Designing a minibinder for an ASCH domain-containing protein

The target, an ASCH domain-containing protein: MDAMNRIWTPDQELRALSWKQPYGELMLYGKIETRTWPTKYRGWVLMCASKHPYFTDQLKRISGVDQIWRMGDYLPENPSHYEGNAFAIGYLVDCRPMQKEDENNCFVQYHPDLFCHVYENTHPINLIPWKGSQGWKKVDEATKKLIKYL

The starting minibinder: MKELNKLEKELYKELTLEQAKKVVKKVIKVFVKNKKVKEFFAKLGKSEEEVEKEALNLIEKAEKEFSDDKIVSTKIIRFARVMVLFVRELEKE

The predicted pose of the binder on its target:
Amino acid sequence: MDAMNRIWTPDQELRALSWKQPYGELMLYGKIETRTWPTKYRGWVLMCASKHPYFTDQLKRISGVDQIWRMGDYLPENPSHYEGNAFAIGYLVDCRPMQKEDENNCFVQYHPDLFCHVYENTHPINLIPWKGSQGWKKVDEATKKLIKYL
Amino acid sequence: MKELNKLEKELYKELTLEQAKKVVKKVIKVFVKNKKVKEFFAKLGKSEEEVEKEALNLIEKAEKEFSDDKIVSTKIIRFARVMVLFVRELEKE
Repeated sequence: MDAMNRIWTPDQELRALSWKQPYGELMLYGKIETRTWPTKYRGWVLMCASKHPYFTDQLKRISGVDQIWRMGDYLPENPSHYEGNAFAIGYLVDCRPMQKEDENNCFVQYHPDLFCHVYENTHPINLIPWKGSQGWKKVDEATKKLIKYL
Repeated sequence: MKELNKLEKELYKELTLEQAKKVVKKVIKVFVKNKKVKEFFAKLGKSEEEVEKEALNLIEKAEKEFSDDKIVSTKIIRFARVMVLFVRELEKE
């Protein structure tokens, strides 16, 4: 019904998912996430940066110099120290097959195997050490208590 | 990579907008002429000339959109820095 400003609270479910940098940090600037798998999950996601170095071979997935421009414009001059930490929370509102027109918002080349995962209400949090894993992870109550919106 | 490394050092100096434009345009020239970069964009259907035109257009758009020279110089310097990182990733193959 309405698209209210959502705020996560500890009494709500929270699932975690990991990103390779800089794509995790770009979520704070409105990036549409892409994955090779669809999901029916809708709800809060703890966004975690993997331990992989910033600007890895994933940078080769761009579709043009406009994405290079936007990365320079959005990302900090020095790499963020997010690797190995949860750094943000966002609300997964939609999942759909990627279209060619999504390339700029996804920061990656179109591929027929990709699905857009669309987030809203993405907001930075205090850094919380996080052990990365593949796929969704439920966030336990102890970890929820550590989360503070910045 | 030697020429890009020299140009990268220039990008970290304190530059006026005109100095920044000069350095960034040199970075763009080296970028589009790089063999790995040409191969990369050719797979995307873009020629060296198209890539160069697109890059220069982004600089022009920033100059038209923002009146503050410091904002413009910061944006174009950061653009060039990511271009250098991109070339480095391509050259690792």

Every structure here, and every judgment that binding rises, falls or holds steady, comes from computation rather than measurement.

1. Problem: After the binder substitutions K46E and A55K, does predicted binding go down? Solution: Yes, by a large margin, so the starting design stays. In a loop, K46 grazes the target's S63 and G64, while E46 grazes only S63. In helix 4, A55 brushes target V65, but K55 finds no stable partner. Although the binder's K61 gains a salt bridge to target D66, its A62, F79 and L85 lose hydrophobic contacts, which may matter more.

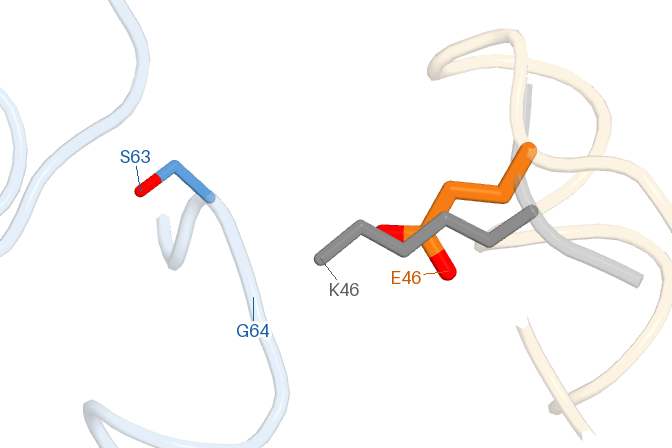
K46E beside target S63 and G64, with the old side chain in gray, the new one in orange and target residues in blue. Here and below, any dashes link polar atoms that lie close in one sampled model; the description keeps to bonds found in a majority of the models.

2. Problem: Is the combination of A55V, K75Y and E93Q positive, negative or null for affinity? Solution: Strongly negative, the prediction says, and the mutant is dropped. V55 sits more firmly against the target's V65. However, Y75 in helix 5 lies against target W69 and D73 without lysine's salt bridge to D73, and Q93 at the binder's tail gives up the salt bridge to target K60. Losing both charge pairs is a plausible cause, though the substitutions are not tested separately.

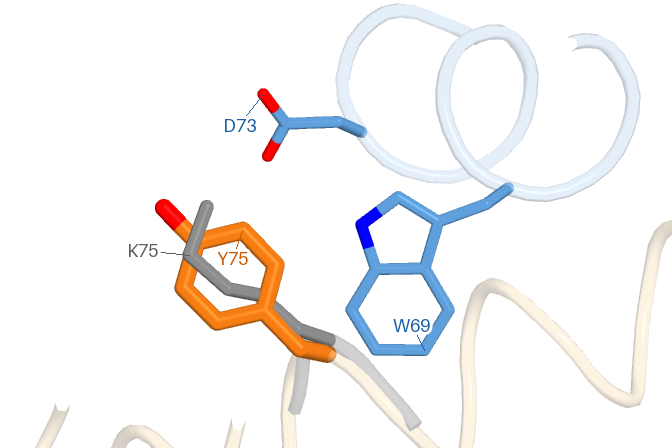
K75Y with target W69 and D73.

3. Problem: What is the verdict on E54L, F79L and E93W: tighter, looser or the same binding? Solution: Far looser, as modelled, and none is kept. Originally, the binder's E54 skims target V65, F79 in helix 5 rests on the hydrophobic patch of target V65, I68 and W69, and E93 pairs with target K60. The mutant cannot be placed reliably on the target, so there are no new contacts to explain the result.

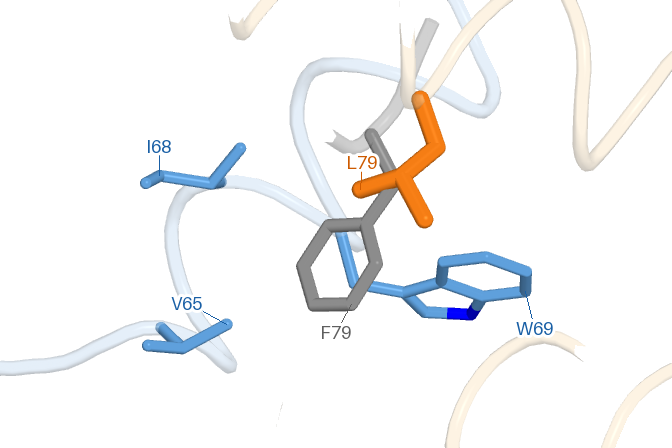
F79L with target V65, I68 and W69.

4. Problem: Does L44F strengthen or weaken the complex? Solution: It is predicted to weaken it, so leucine stays. From helix 3, L44 meets the target's S63 and Q109, whereas F44 keeps only S63. Farther away, the binder's F31, R81 and L85 lose contacts with target V65, E77 and F55, respectively. The larger, stiffer ring may fit poorly enough to nudge the whole binder.

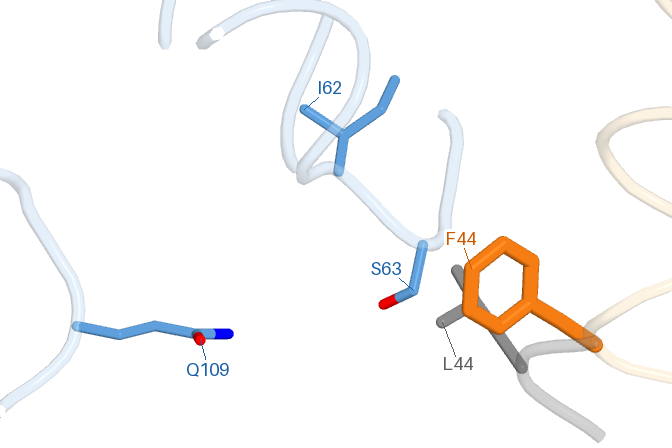
L44F with target I62, S63 and Q109.

5. Problem: Does binding fall after V51Y? Solution: No, it is predicted to stay about level, and the starting design remains the best design so far. Valine and tyrosine both make only glancing contact with the target's V65. This helix 4 position appears to sit at the rim of the interface, where extra bulk finds little to do.

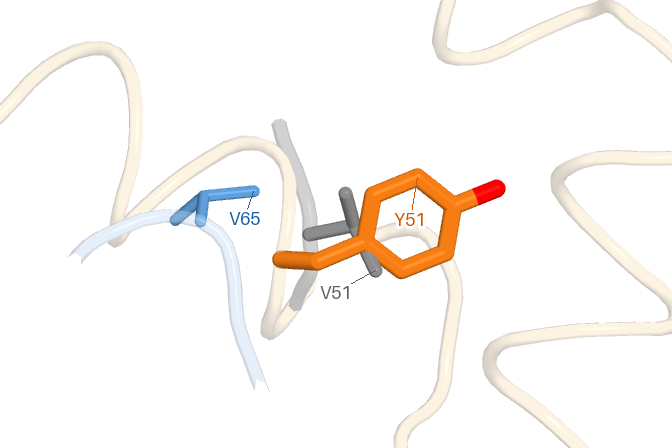
V51Y near target V65.

6. Problem: Would you rate A55T with E89S as positive, negative or null for affinity? Solution: Positive, by prediction, making this mutant the best design so far. T55 settles against the target's V65, which alanine only brushed. In helix 5, E89 lay against target T56 and hydrogen-bonded to the backbone of D57; S89 instead uses its own backbone to bond with target K60. The binder's V82 gains target M71, while F31 and F79 lose V65. Neither substitution can take sole credit, and since V55 also reached V65 in a much poorer mutant, that contact is no guarantee.

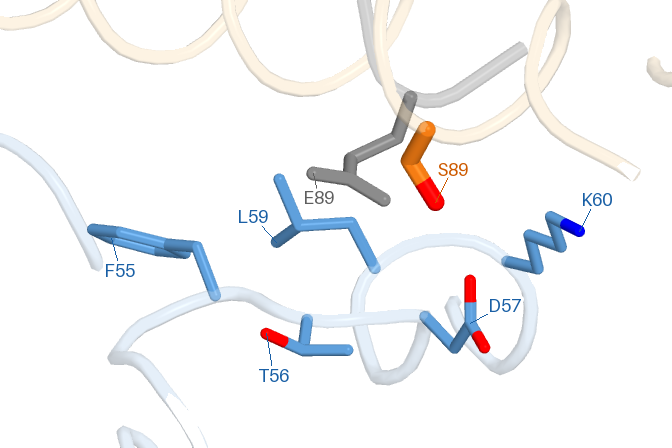
E89S with target F55, T56, D57, L59 and K60.

7. Problem: Do T74S, L85A and S89E make binding tighter, looser or the same? Solution: Tighter, in the model, and this becomes the best design so far, with T55 retained. The restored E89 regains target T56 and its hydrogen bond to the D57 backbone. A85, in helix 5, still meets target F55 despite its smaller size, while position 74 has no lasting target contact as either residue. The binder's F31 recovers target V65, and R78 picks up target E77. Trimming position 85 may let the helix seat better, but the gain belongs to the three substitutions together.

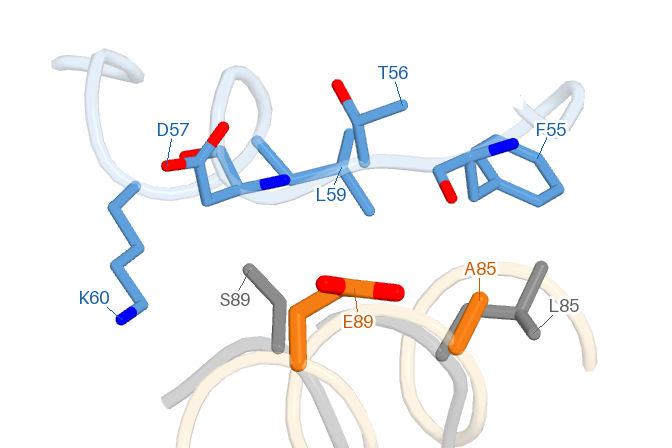
S89E and L85A with target F55, T56, D57, L59 and K60.

8. Problem: Is the complex strengthened or weakened by F40Q and E89N? Solution: Greatly weakened, according to the prediction, so both are discarded. The ring of F40, in helix 3, lay against the target's K60 and I62. Q40 still touches I62 and hydrogen-bonds to the backbone of both. N89 trades target T56 for L59 and bonds to the backbone of target F55, D57 and Q58. Polar groups must shed water to form such bonds, so these may not repay the loss of an aromatic ring.

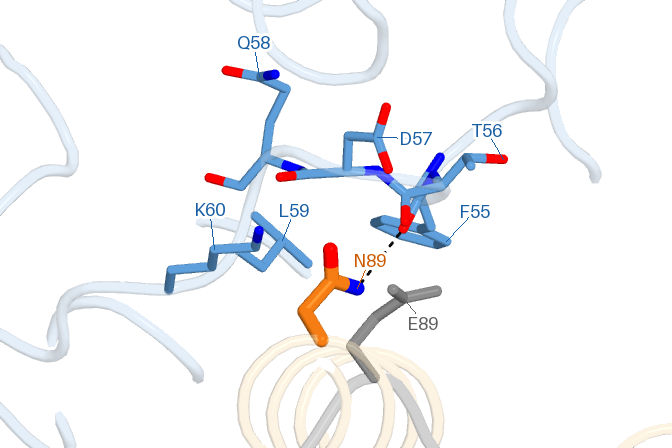
E89N with target F55, T56, D57, Q58, L59 and K60.

9. Problem: After L58A, does binding to the target drop? Solution: No, computed binding is about level, and the best design so far keeps its leucine. L58, in helix 4, spans target V65 and W69, while alanine reaches only W69. The binder's F31 also loses V65, but E54 and F79 move onto it, which perhaps compensates.

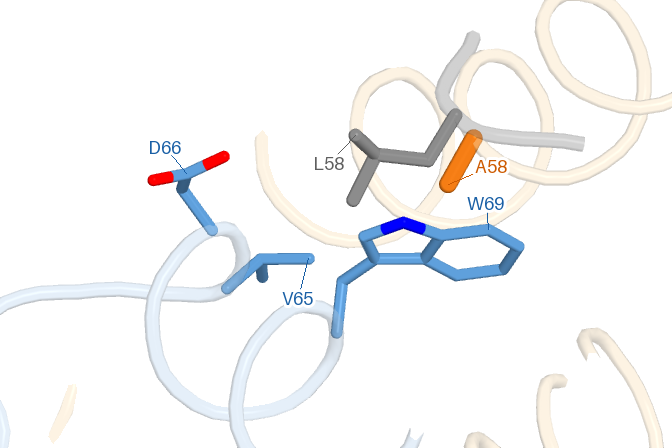
L58A with target V65, D66 and W69.

10. Problem: How does V82E rate for affinity: positive, negative or null? Solution: Negative, as computed, so valine stays. V82, midway along helix 5, nestles against the target's I68 and M71, whereas E82 leaves both for G72. The binder's F31 loses target I68, A85 loses target F55, and E89 loses its hydrogen bond to target D57. A new bond from R78 to the backbone of target P76 is evidently not enough. A carboxylate probably suits this greasy surface poorly.

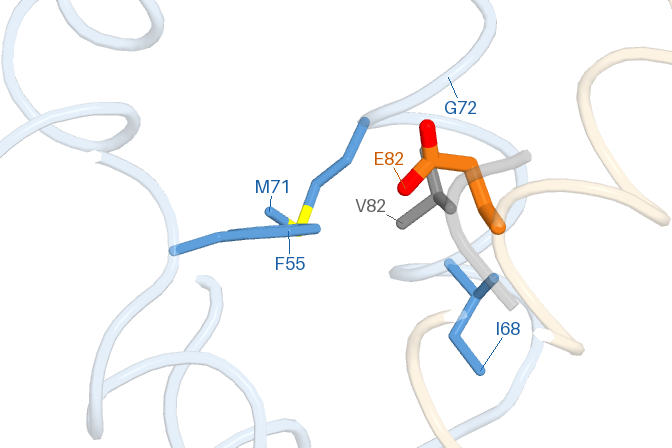
V82E with target F55, I68, M71 and G72.

11. Problem: What is the verdict on M83Y, F86L and E93F: tighter, looser or unchanged? Solution: Much looser, by prediction, and the mutant is set aside. In helix 5, Y83 leans on target I68, which methionine only grazed. But where F86 spanned target L59, I62 and I68, L86 reaches only L59, and F93 touches target K60 without a salt bridge. The binder's F31 and T55 lose contacts too. The smaller side chain at 86 and the missing charge at 93 are both plausible culprits.

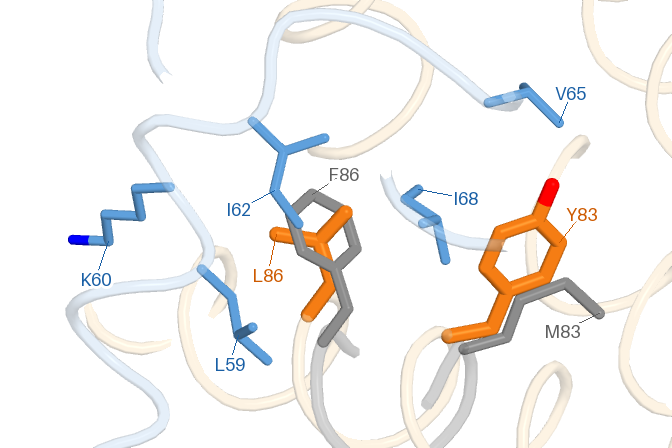
F86L and M83Y with target L59, K60, I62, V65 and I68.

12. Problem: Does I76L strengthen the complex or weaken it? Solution: The model says it strengthens it, and L76 joins the best design so far. Both side chains reach from helix 5 to the target's W69. Elsewhere, the binder's E89 adds contact with target D57, and R78 lets go of target E77. These small shifts do not clearly explain the gain. Leucine generally favors helices more than isoleucine does, and its shape may fit the tryptophan better.

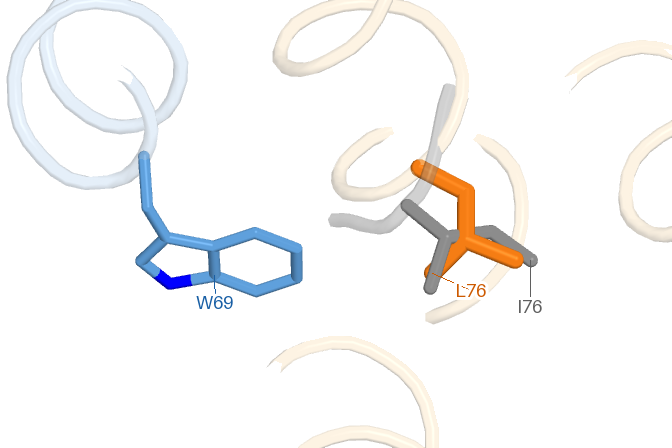
I76L against target W69.

13. Problem: With F40L and F41I, does binding go down? Solution: Yes, predicted binding falls steeply, and both phenylalanines stay. These helix 3 neighbors cover one stretch of the target, F40 on K60 and I62, and F41 on G64 and V65. No trustworthy bound arrangement emerges for the mutant. Both replacements are still hydrophobic, which suggests that ring size or shape matters at one or both positions.

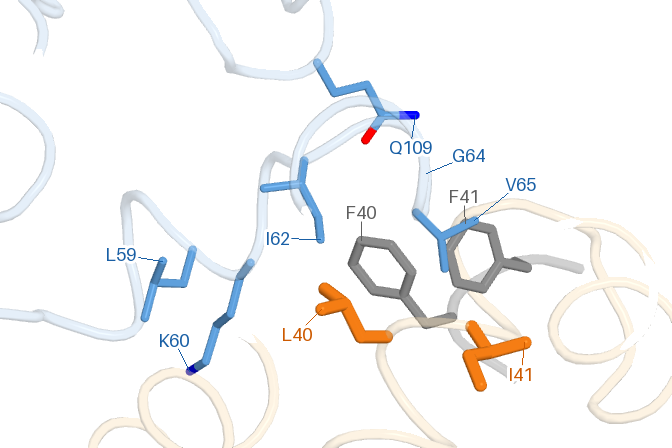
F40L and F41I with target L59, K60, I62, G64, V65 and Q109.

14. Problem: Are R78S and E89L together positive, negative or null for affinity? Solution: Heavily negative, as modelled, so neither is carried forward. R78, in helix 5, lies along the target's G72 and L75, hydrogen-bonds to the G72 backbone and forms a salt bridge with D73. Serine retains only simple contact with G72. L89 keeps target T56 and D57 and adds L59, but its side chain cannot hydrogen-bond. The binder's F86 also loses target I68. Losing polar anchors at two points along this helix may account for the drop.

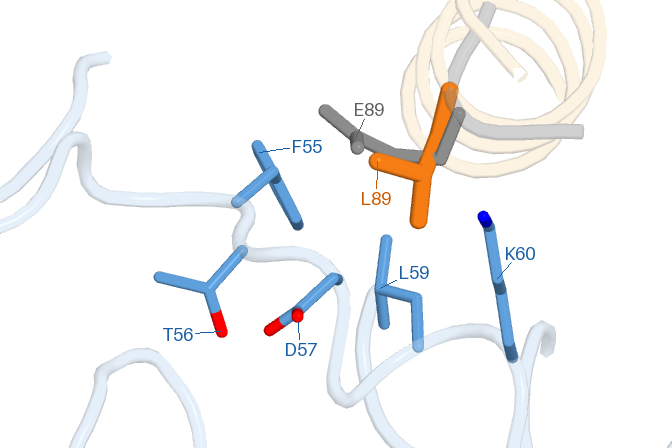
E89L with target F55, T56, D57, L59 and K60.

15. Problem: Tighter, looser or the same: what do E54S and L90F do? Solution: Predicted binding is much the same, and the best design so far is unchanged. Position 54 only skims the target's V65 as either residue. Near the end of helix 5, F90 rests on target K60 just as leucine did. Either hydrophobic residue seems able to cover the lysine's hydrocarbon stem.

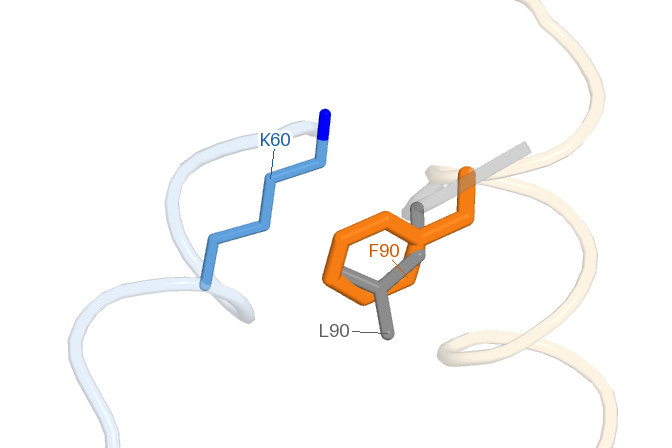
L90F against target K60.

16. Problem: Does E89D make the complex stronger or weaker? Solution: Weaker, in the prediction, so glutamate stays. E89 lies against target T56 and D57 and bonds to the D57 backbone. The shorter D89 swaps T56 for L59 and bonds to the backbone of target D57, Q58 and L59, but its negative charge sits close to that of D57. Repulsion may outweigh the extra bonds. The binder's V82 also loses target F55.

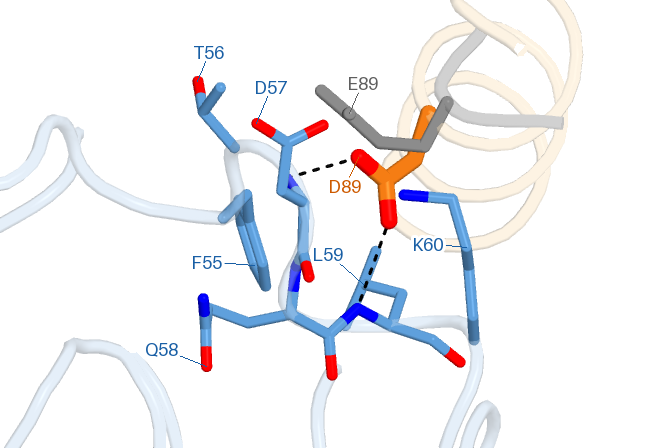
E89D with target F55, T56, D57, Q58, L59 and K60.

The best design overall is mutant 12, which carries A55T, T74S, I76L and L85A. It is predicted to bind far better than the starting design, with a confidently modelled interface.

Its sequence: MKELNKLEKELYKELTLEQAKKVVKKVIKVFVKNKKVKEFFAKLGKSEEEVEKETLNLIEKAEKEFSDDKIVSSKLIRFARVMVAFVRELEKE

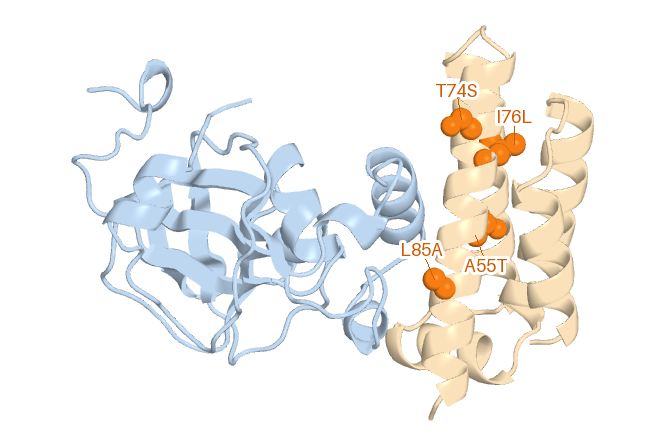
The whole final complex, with the target in pale blue, the binder in pale orange and side chains that differ from the start as orange spheres.

What does this target want? The predictions favor a hydrophobic binder face over the target's F55, L59, I62, V65, I68, W69 and M71. On the binder, that means aromatic rings at 31, 40, 41, 79 and 86, leucine at 44 and 76, and a compact nonpolar residue at 82. T55 and A85 suit this face, though each arrived with other substitutions. Around it, the predictions favor K75 and R78 facing target D73, E93 facing target K60, and E89 reaching the backbone of target D57, although serine at 89 also appeared in an improved mutant. Binder positions 51, 54, 58 and 90 tolerate the replacements tried.

The predictions argue against a ring at 44, a negative charge at 82 and aspartate at 89. Mutants that replace the interface phenylalanines or remove the salt bridges to the target also fare badly, though always with several substitutions at once. Extra hydrogen bonds alone are no sign of a better design.